# Mutating a nanobody against a PIN domain-containing protein

The target is a PIN domain-containing protein from Rhizobiaceae.

Target sequence: MSLGYLLDTCVLSETSRRNPHPAVVRFIETAENLMLPIAVVMEFQMGITEISHKDPVRAVRLSAWYQRLSASGLPVIDTTKEVAEVWGVLAADPRLKNLFVANARAQRPRAGQDLHIAAVALVHRVAIATMNVKDFTLIDRFYPLPGIYNPMEDQWHARMEPLLIPGTQVA

Starting nanobody, numbered sequentially along the chain: EVQLVESGGGVVQPGGSLRLSCVASRIIVEINGMAWYRQTPGNQRDWLATIYVRDLPLYADSVKGRFTVSRDNAKNTVYLQMNSLRPEDTALYYCRDDNNGYWGQGTLVTVSS

Structure prediction before any mutation:
């Protein structure tokens, strides 16, 4: 059984850049079982909508890129009842409060998207591919995730130790 | 280092029940990320269930509704209650601390008529 990867926004948005990082491009082109969480779809549309009034030419380009991504056949993982229930448990954990309550002063504030992505990963037992490992590492400390992988670095930030256990799937 | 010891395996008829226990050698203040797996000869270990903090359980589809994972922090023990057992549930059952990667030695469950 192949390891699945749940893609964070930053991994796919790297491919929209003029000179995307070669390691990220190689990961997208060669890795098996890539999946897109529905929260990342919301983030792409939010980003396009936000720039549409400031830079309409860039908004058109990003929208065209997003339309090509949508047509690519990449599976989108919807929020199921089970995912929503797990997401609710994570959001109610006071040790993860800063991930649920958006920091309005951050350049790119998130309103619980990391917790939703983590809930999908737990329910579906798939690794998270992200360059923003810090928030997922905090979640992993309390709710061990199947994996946290940074394709830009080619580095696992969780479950590297389980790869040495015979007969066990990567967690 | 933590040593995990499974117990409660045995022989049971189809439709029967068993309760497995996993005791850690060191007191864990709060049991979290403790999981059950099973393995048949020549196959990978299959994940069955994990218990997280705040009594959050997750289950593989193959055992939902029949198996229940639970914990007792006071006894430093994780349980797997297995109901409505079938011959295909015959396996060596392992407890694992998914946080730290420690495995128990396993307990054998045989479901046969």

Every structure and binding outcome here is a computed prediction, not a measurement.

## 1. Position 57

Problem: How would you sum up the effect of lysine in place of the binder's Pro57?

Solution: Enhanced predicted binding. Neither side chain at this CDR2 position keeps a steady hold on the target, and the binder's Tyr52 loses a hydrogen bond to the backbone of target Pro144, so the contacts don't explain the gain. This variant becomes the template, the design that further mutations build on.

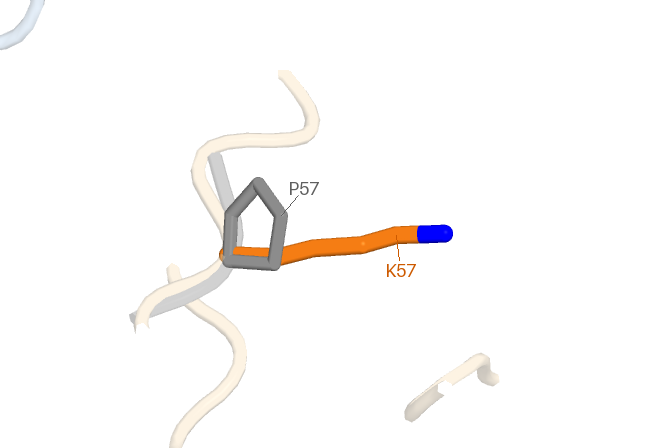
Lysine (orange) in place of Pro57 (gray), with no target residue (blue in other close-ups) near enough to draw. Each close-up shows one of several predicted models, with close polar atoms joined by dashes; the text follows the consensus of the predictions, so the two can differ.

## 2. Positions 29, 30 and 53

Problem: What do histidine in place of Val29, proline in place of Glu30 and threonine in place of Val53 do to the binder's affinity?

Solution: They raise it in the prediction, and all three join the template. In CDR2, Val53 rests against target Tyr143, whereas threonine also reaches Phe142. The two CDR1 positions make no lasting contact before or after. The wider aromatic contact may help, but no single mutation can take the credit.

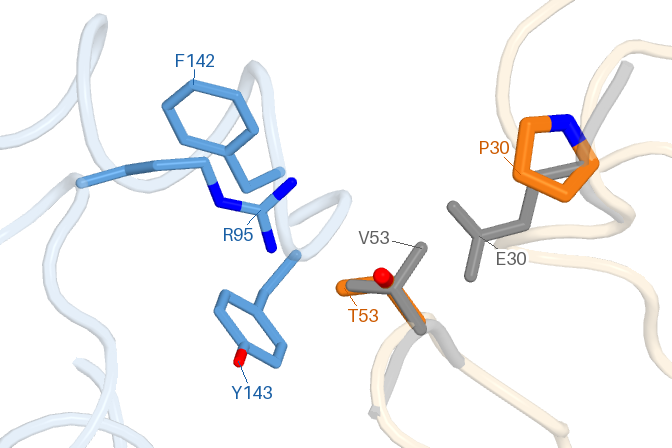
Threonine in place of Val53 and proline in place of Glu30, with target Arg95, Phe142 and Tyr143.

## 3. Position 56

Problem: What's the outcome of arginine in place of the binder's Leu56?

Solution: A large reduction in predicted binding. Leu56, in CDR2, nestles against target Val86, Val89 and Tyr143, while the arginine variant cannot be placed reliably. That hydrophobic patch probably offers a charged group little in return for shedding its water. The template keeps leucine.

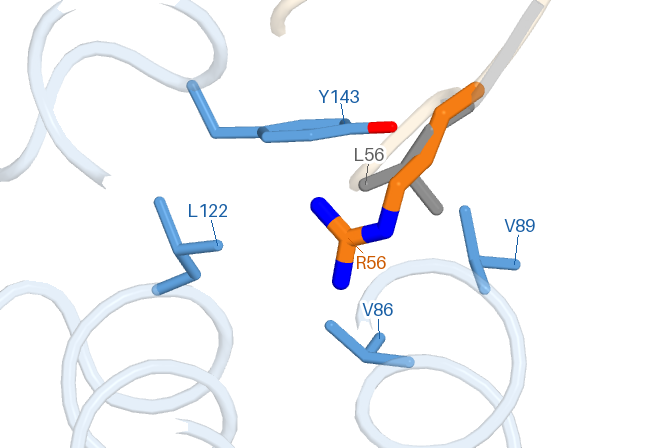
Arginine in place of Leu56, overlaid on the template's pose, with target Val86, Val89, Leu122 and Tyr143.

## 4. Position 33

Problem: What is the consequence of leucine in place of the binder's Gly33?

Solution: Greatly reduced predicted binding, so glycine stays. This CDR1 residue only grazes target Pro144, and with leucine the model finds no convincing complex. Glycine has no side chain, and there may simply be no room for a bulky one.

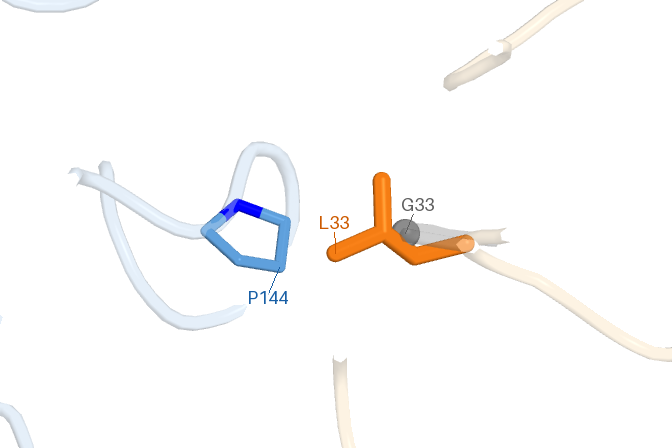
Leucine in place of Gly33, with target Pro144.

## 5. Position 52

Problem: What does arginine in place of Tyr52 do to the binder's affinity?

Solution: It lowers predicted affinity sharply. The CDR2 tyrosine lies against target Leu122, Tyr143 and Pro144; with arginine, the binding arrangement becomes uncertain. A flexible, charged chain is probably a poor substitute for a ring on this largely nonpolar surface. The template is unchanged.

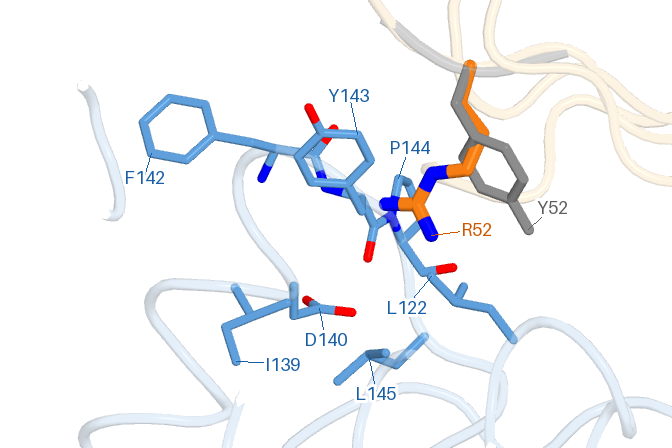
Arginine in place of Tyr52, overlaid on the template's pose, with target residues including Leu122, Tyr143 and Pro144.

## 6. Positions 33, 54 and 56

Problem: How does the binder fare with arginine in place of Gly33, alanine in place of Arg54 and isoleucine in place of Leu56?

Solution: Predicted binding falls steeply, and none is kept. Where glycine skims target Pro144, arginine brings a positive charge close to target Arg125. Alanine gives up Arg54's salt bridge to target Asp93, while isoleucine retains leucine's partners.

The binder also shifts: its Asp55 meets target Val89, its Asn32 loses a hydrogen bond to the backbone of target Phe142, and its Thr53 leaves target Phe142 and Tyr143. Repulsion and the missing salt bridge are plausible causes, though this variant cannot separate them.

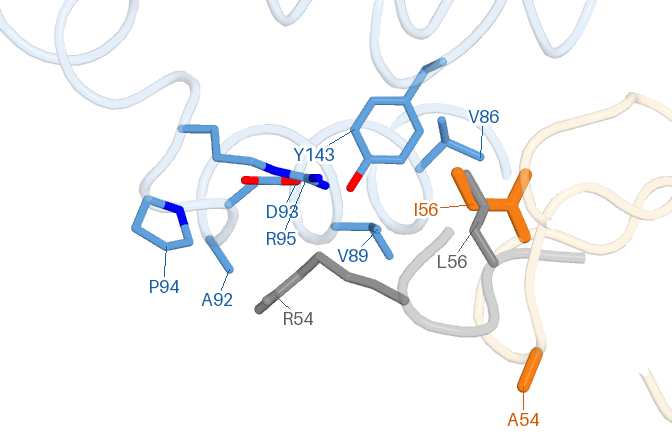
Isoleucine in place of Leu56 and alanine in place of Arg54, with target residues including Val86, Val89, Asp93 and Tyr143.

## 7. Positions 33, 52 and 56

Problem: How would you sum up a binder with phenylalanine in place of Gly33, valine in place of Tyr52 and alanine in place of Leu56?

Solution: Much weaker predicted binding, so the template stands. No dependable complex emerges. Phenylalanine may crowd target Pro144, while the two smaller side chains probably cover less of the surface formed by target Val86, Val89, Leu122 and Tyr143. Their individual shares are unknown.

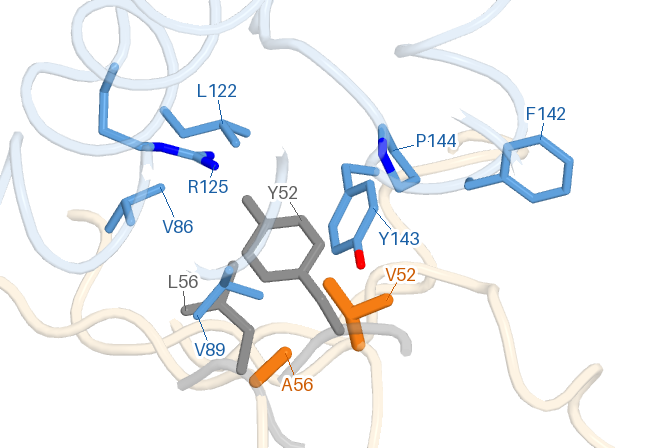
Valine in place of Tyr52 and alanine in place of Leu56, overlaid on the template's pose, with target residues including Val86, Val89, Leu122 and Tyr143.

## 8. Position 52

Problem: What does phenylalanine in place of Tyr52 do to the binder's affinity?

Solution: Nothing meaningful; predicted affinity holds steady. Phenylalanine meets the same target residues, Leu122, Tyr143 and Pro144, suggesting that the ring matters more than the hydroxyl. The template retains tyrosine.

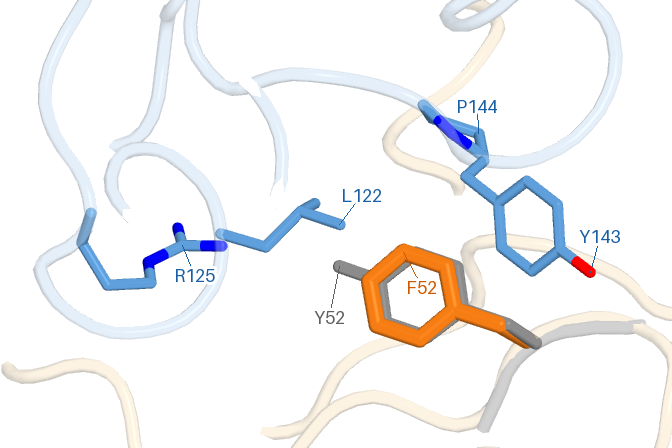
Phenylalanine in place of Tyr52, with target Leu122, Arg125, Tyr143 and Pro144.

## 9. Position 54

Problem: What's the outcome of isoleucine in place of the binder's Arg54?

Solution: A large reduction in computed binding, so arginine stays. Arg54 reaches from CDR2 to form a salt bridge with target Asp93, whereas uncharged isoleucine finds no stable partner. The binder's Asn32 and Thr53 also lose their hold on the target's Phe142–Tyr143 stretch.

New contacts appear, from binder Tyr52 and Asp98 to target Pro144 and from binder Asn99 to the backbone of target Arg141, but apparently do not compensate. The charge pair may help seat the whole loop.

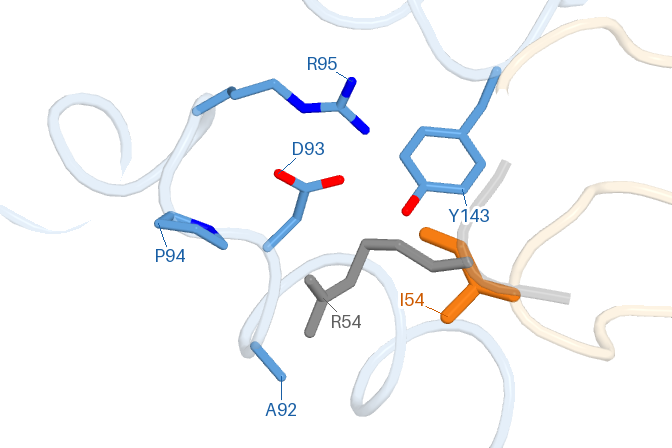
Isoleucine in place of Arg54, with target Ala92, Asp93, Pro94, Arg95 and Tyr143.

## 10. Position 58

Problem: What is the consequence of arginine in place of the binder's Leu58?

Solution: Greatly reduced predicted binding. This CDR2 leucine sits against target Leu122 and Val123, and the arginine variant has no trustworthy placement. A charge likely suits those nonpolar neighbors poorly, and nearby target Arg125 could repel it. Leucine remains.

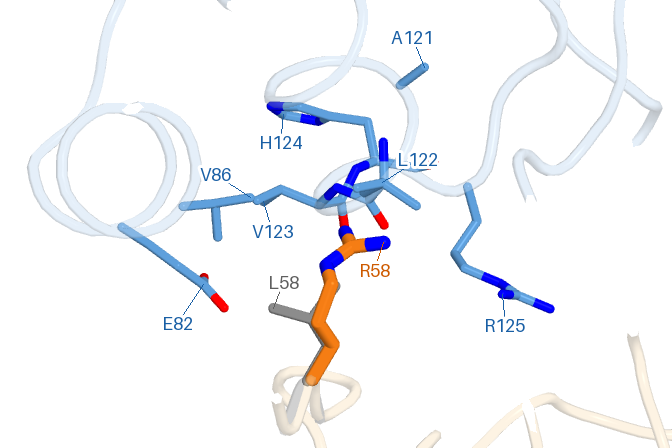
Arginine in place of Leu58, overlaid on the template's pose, with target residues including Leu122, Val123 and Arg125.

## 11. Position 52

Problem: What does lysine in place of Tyr52 do to the binder's affinity?

Solution: It lowers expected affinity drastically, and tyrosine stays. Without the ring against target Leu122, Tyr143 and Pro144, the model cannot settle on a complex. Together with the arginine and phenylalanine variants, this suggests a site that prefers an aromatic ring to a positive charge.

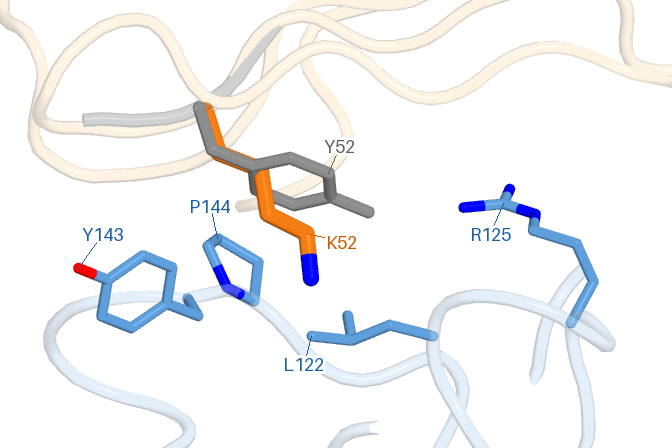
Lysine in place of Tyr52, overlaid on the template's pose, with target Leu122, Arg125, Tyr143 and Pro144.

## 12. Position 56

Problem: How does the binder fare with aspartate in place of Leu56?

Solution: Predicted binding drops sharply, so the template keeps leucine. Its fit against target Val86, Val89 and Tyr143 gives way to an uncertain arrangement. Both charges now fare badly here, which points to a need for hydrophobic contact.

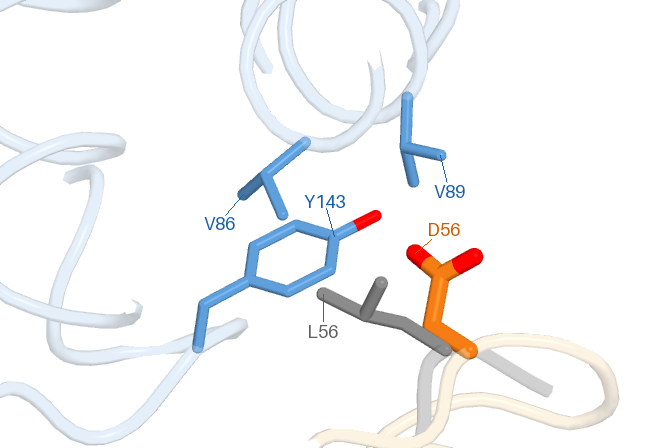
Aspartate in place of Leu56, overlaid on the template's pose, with target Val86, Val89 and Tyr143.

## 13. Position 99

Problem: How would you sum up the effect of isoleucine in place of the binder's Asn99?

Solution: Essentially unaltered predicted binding. Both side chains at this CDR3 position lean on target Pro144, a contact that seems to accept either a polar or a nonpolar partner. Asparagine stays in the template.

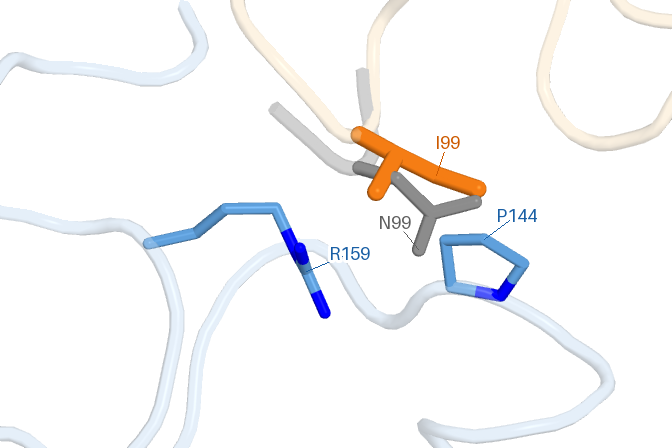
Isoleucine in place of Asn99, with target Pro144 and Arg159.

## 14. Positions 29, 53 and 55

Problem: What do valine in place of His29, valine in place of Thr53 and asparagine in place of Asp55 do to the binder's affinity?

Solution: They lower it greatly in the prediction, and none carries forward. Val53 still touches target Tyr143 but loses Phe142, while positions 29 and 55 have no persistent contact either way. This fits a useful role for threonine, though the mutations are not isolated and the contacts hardly explain so large a drop.

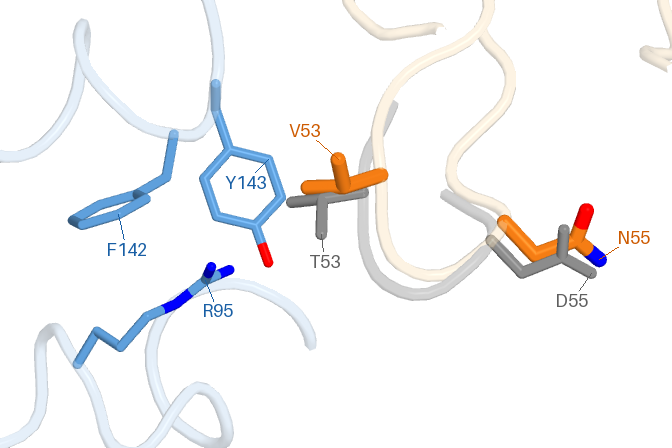
Valine in place of Thr53 and asparagine in place of Asp55, with target Arg95, Phe142 and Tyr143.

## 15. Position 32

Problem: What's the outcome of tyrosine in place of the binder's Asn32?

Solution: An improvement in predicted binding, and the variant becomes the template. This CDR1 position trades a hydrogen bond to the backbone of target Phe142 for packing against that residue. The binder's Asp98 also meets target Pro144, and its Asn99 hydrogen-bonds to the backbone of target Arg141. The ring's broad surface, perhaps helped by these CDR3 contacts, seems to outweigh the lost bond.

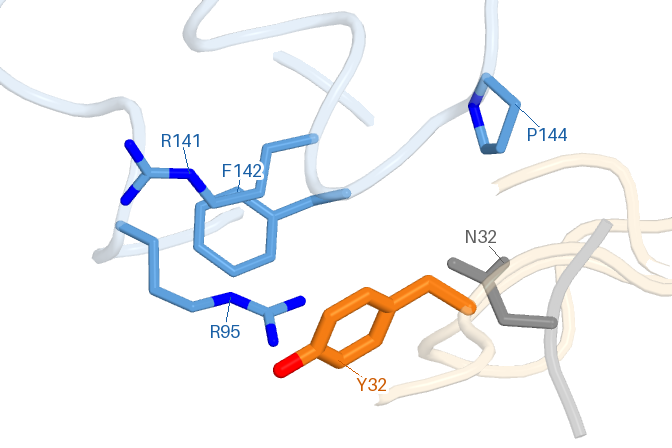
Tyrosine in place of Asn32, with target Arg95, Arg141, Phe142 and Pro144.

## What this target wants

The best design carries His29, Pro30, Tyr32, Thr53 and Lys57. It has a confidently modeled interface and is predicted to bind far better than the starting nanobody.

Final sequence: EVQLVESGGGVVQPGGSLRLSCVASRIIHPIYGMAWYRQTPGNQRDWLATIYTRDLKLYADSVKGRFTVSRDNAKNTVYLQMNSLRPEDTALYYCRDDNNGYWGQGTLVTVSS

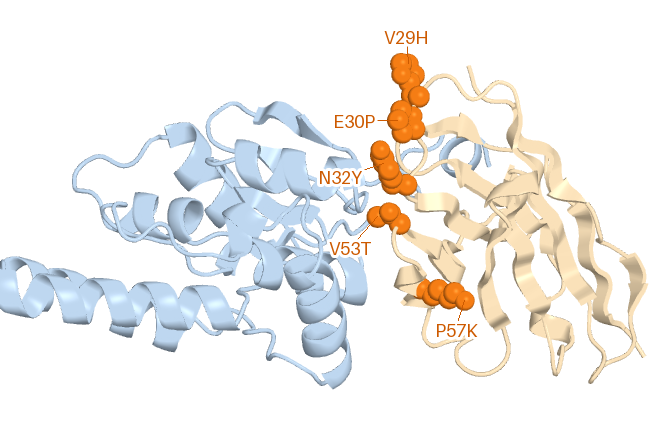
The final complex, with the target pale blue, the binder pale orange and side chains that differ from the start as orange spheres.

The predictions favor a hydrophobic center in the binder's CDR2: tyrosine or phenylalanine at 52 against target Leu122, Tyr143 and Pro144, leucine at 56 against target Val86, Val89 and Tyr143, and leucine at 58 against target Leu122 and Val123.

Around that center, they favor arginine at 54 beside target Asp93, tyrosine at 32 against target Phe142, and glycine at 33. Threonine at 53, which hydrogen-bonds to target Arg95 in the final model, looks useful but is never tested alone. Lysine at 57 helps for reasons the contacts leave open, and position 99 accepts asparagine or isoleucine.

The predictions argue against a positive charge at binder positions 52 or 58, either charge at 56, bulk at 33, and trading Arg54 for a nonpolar residue.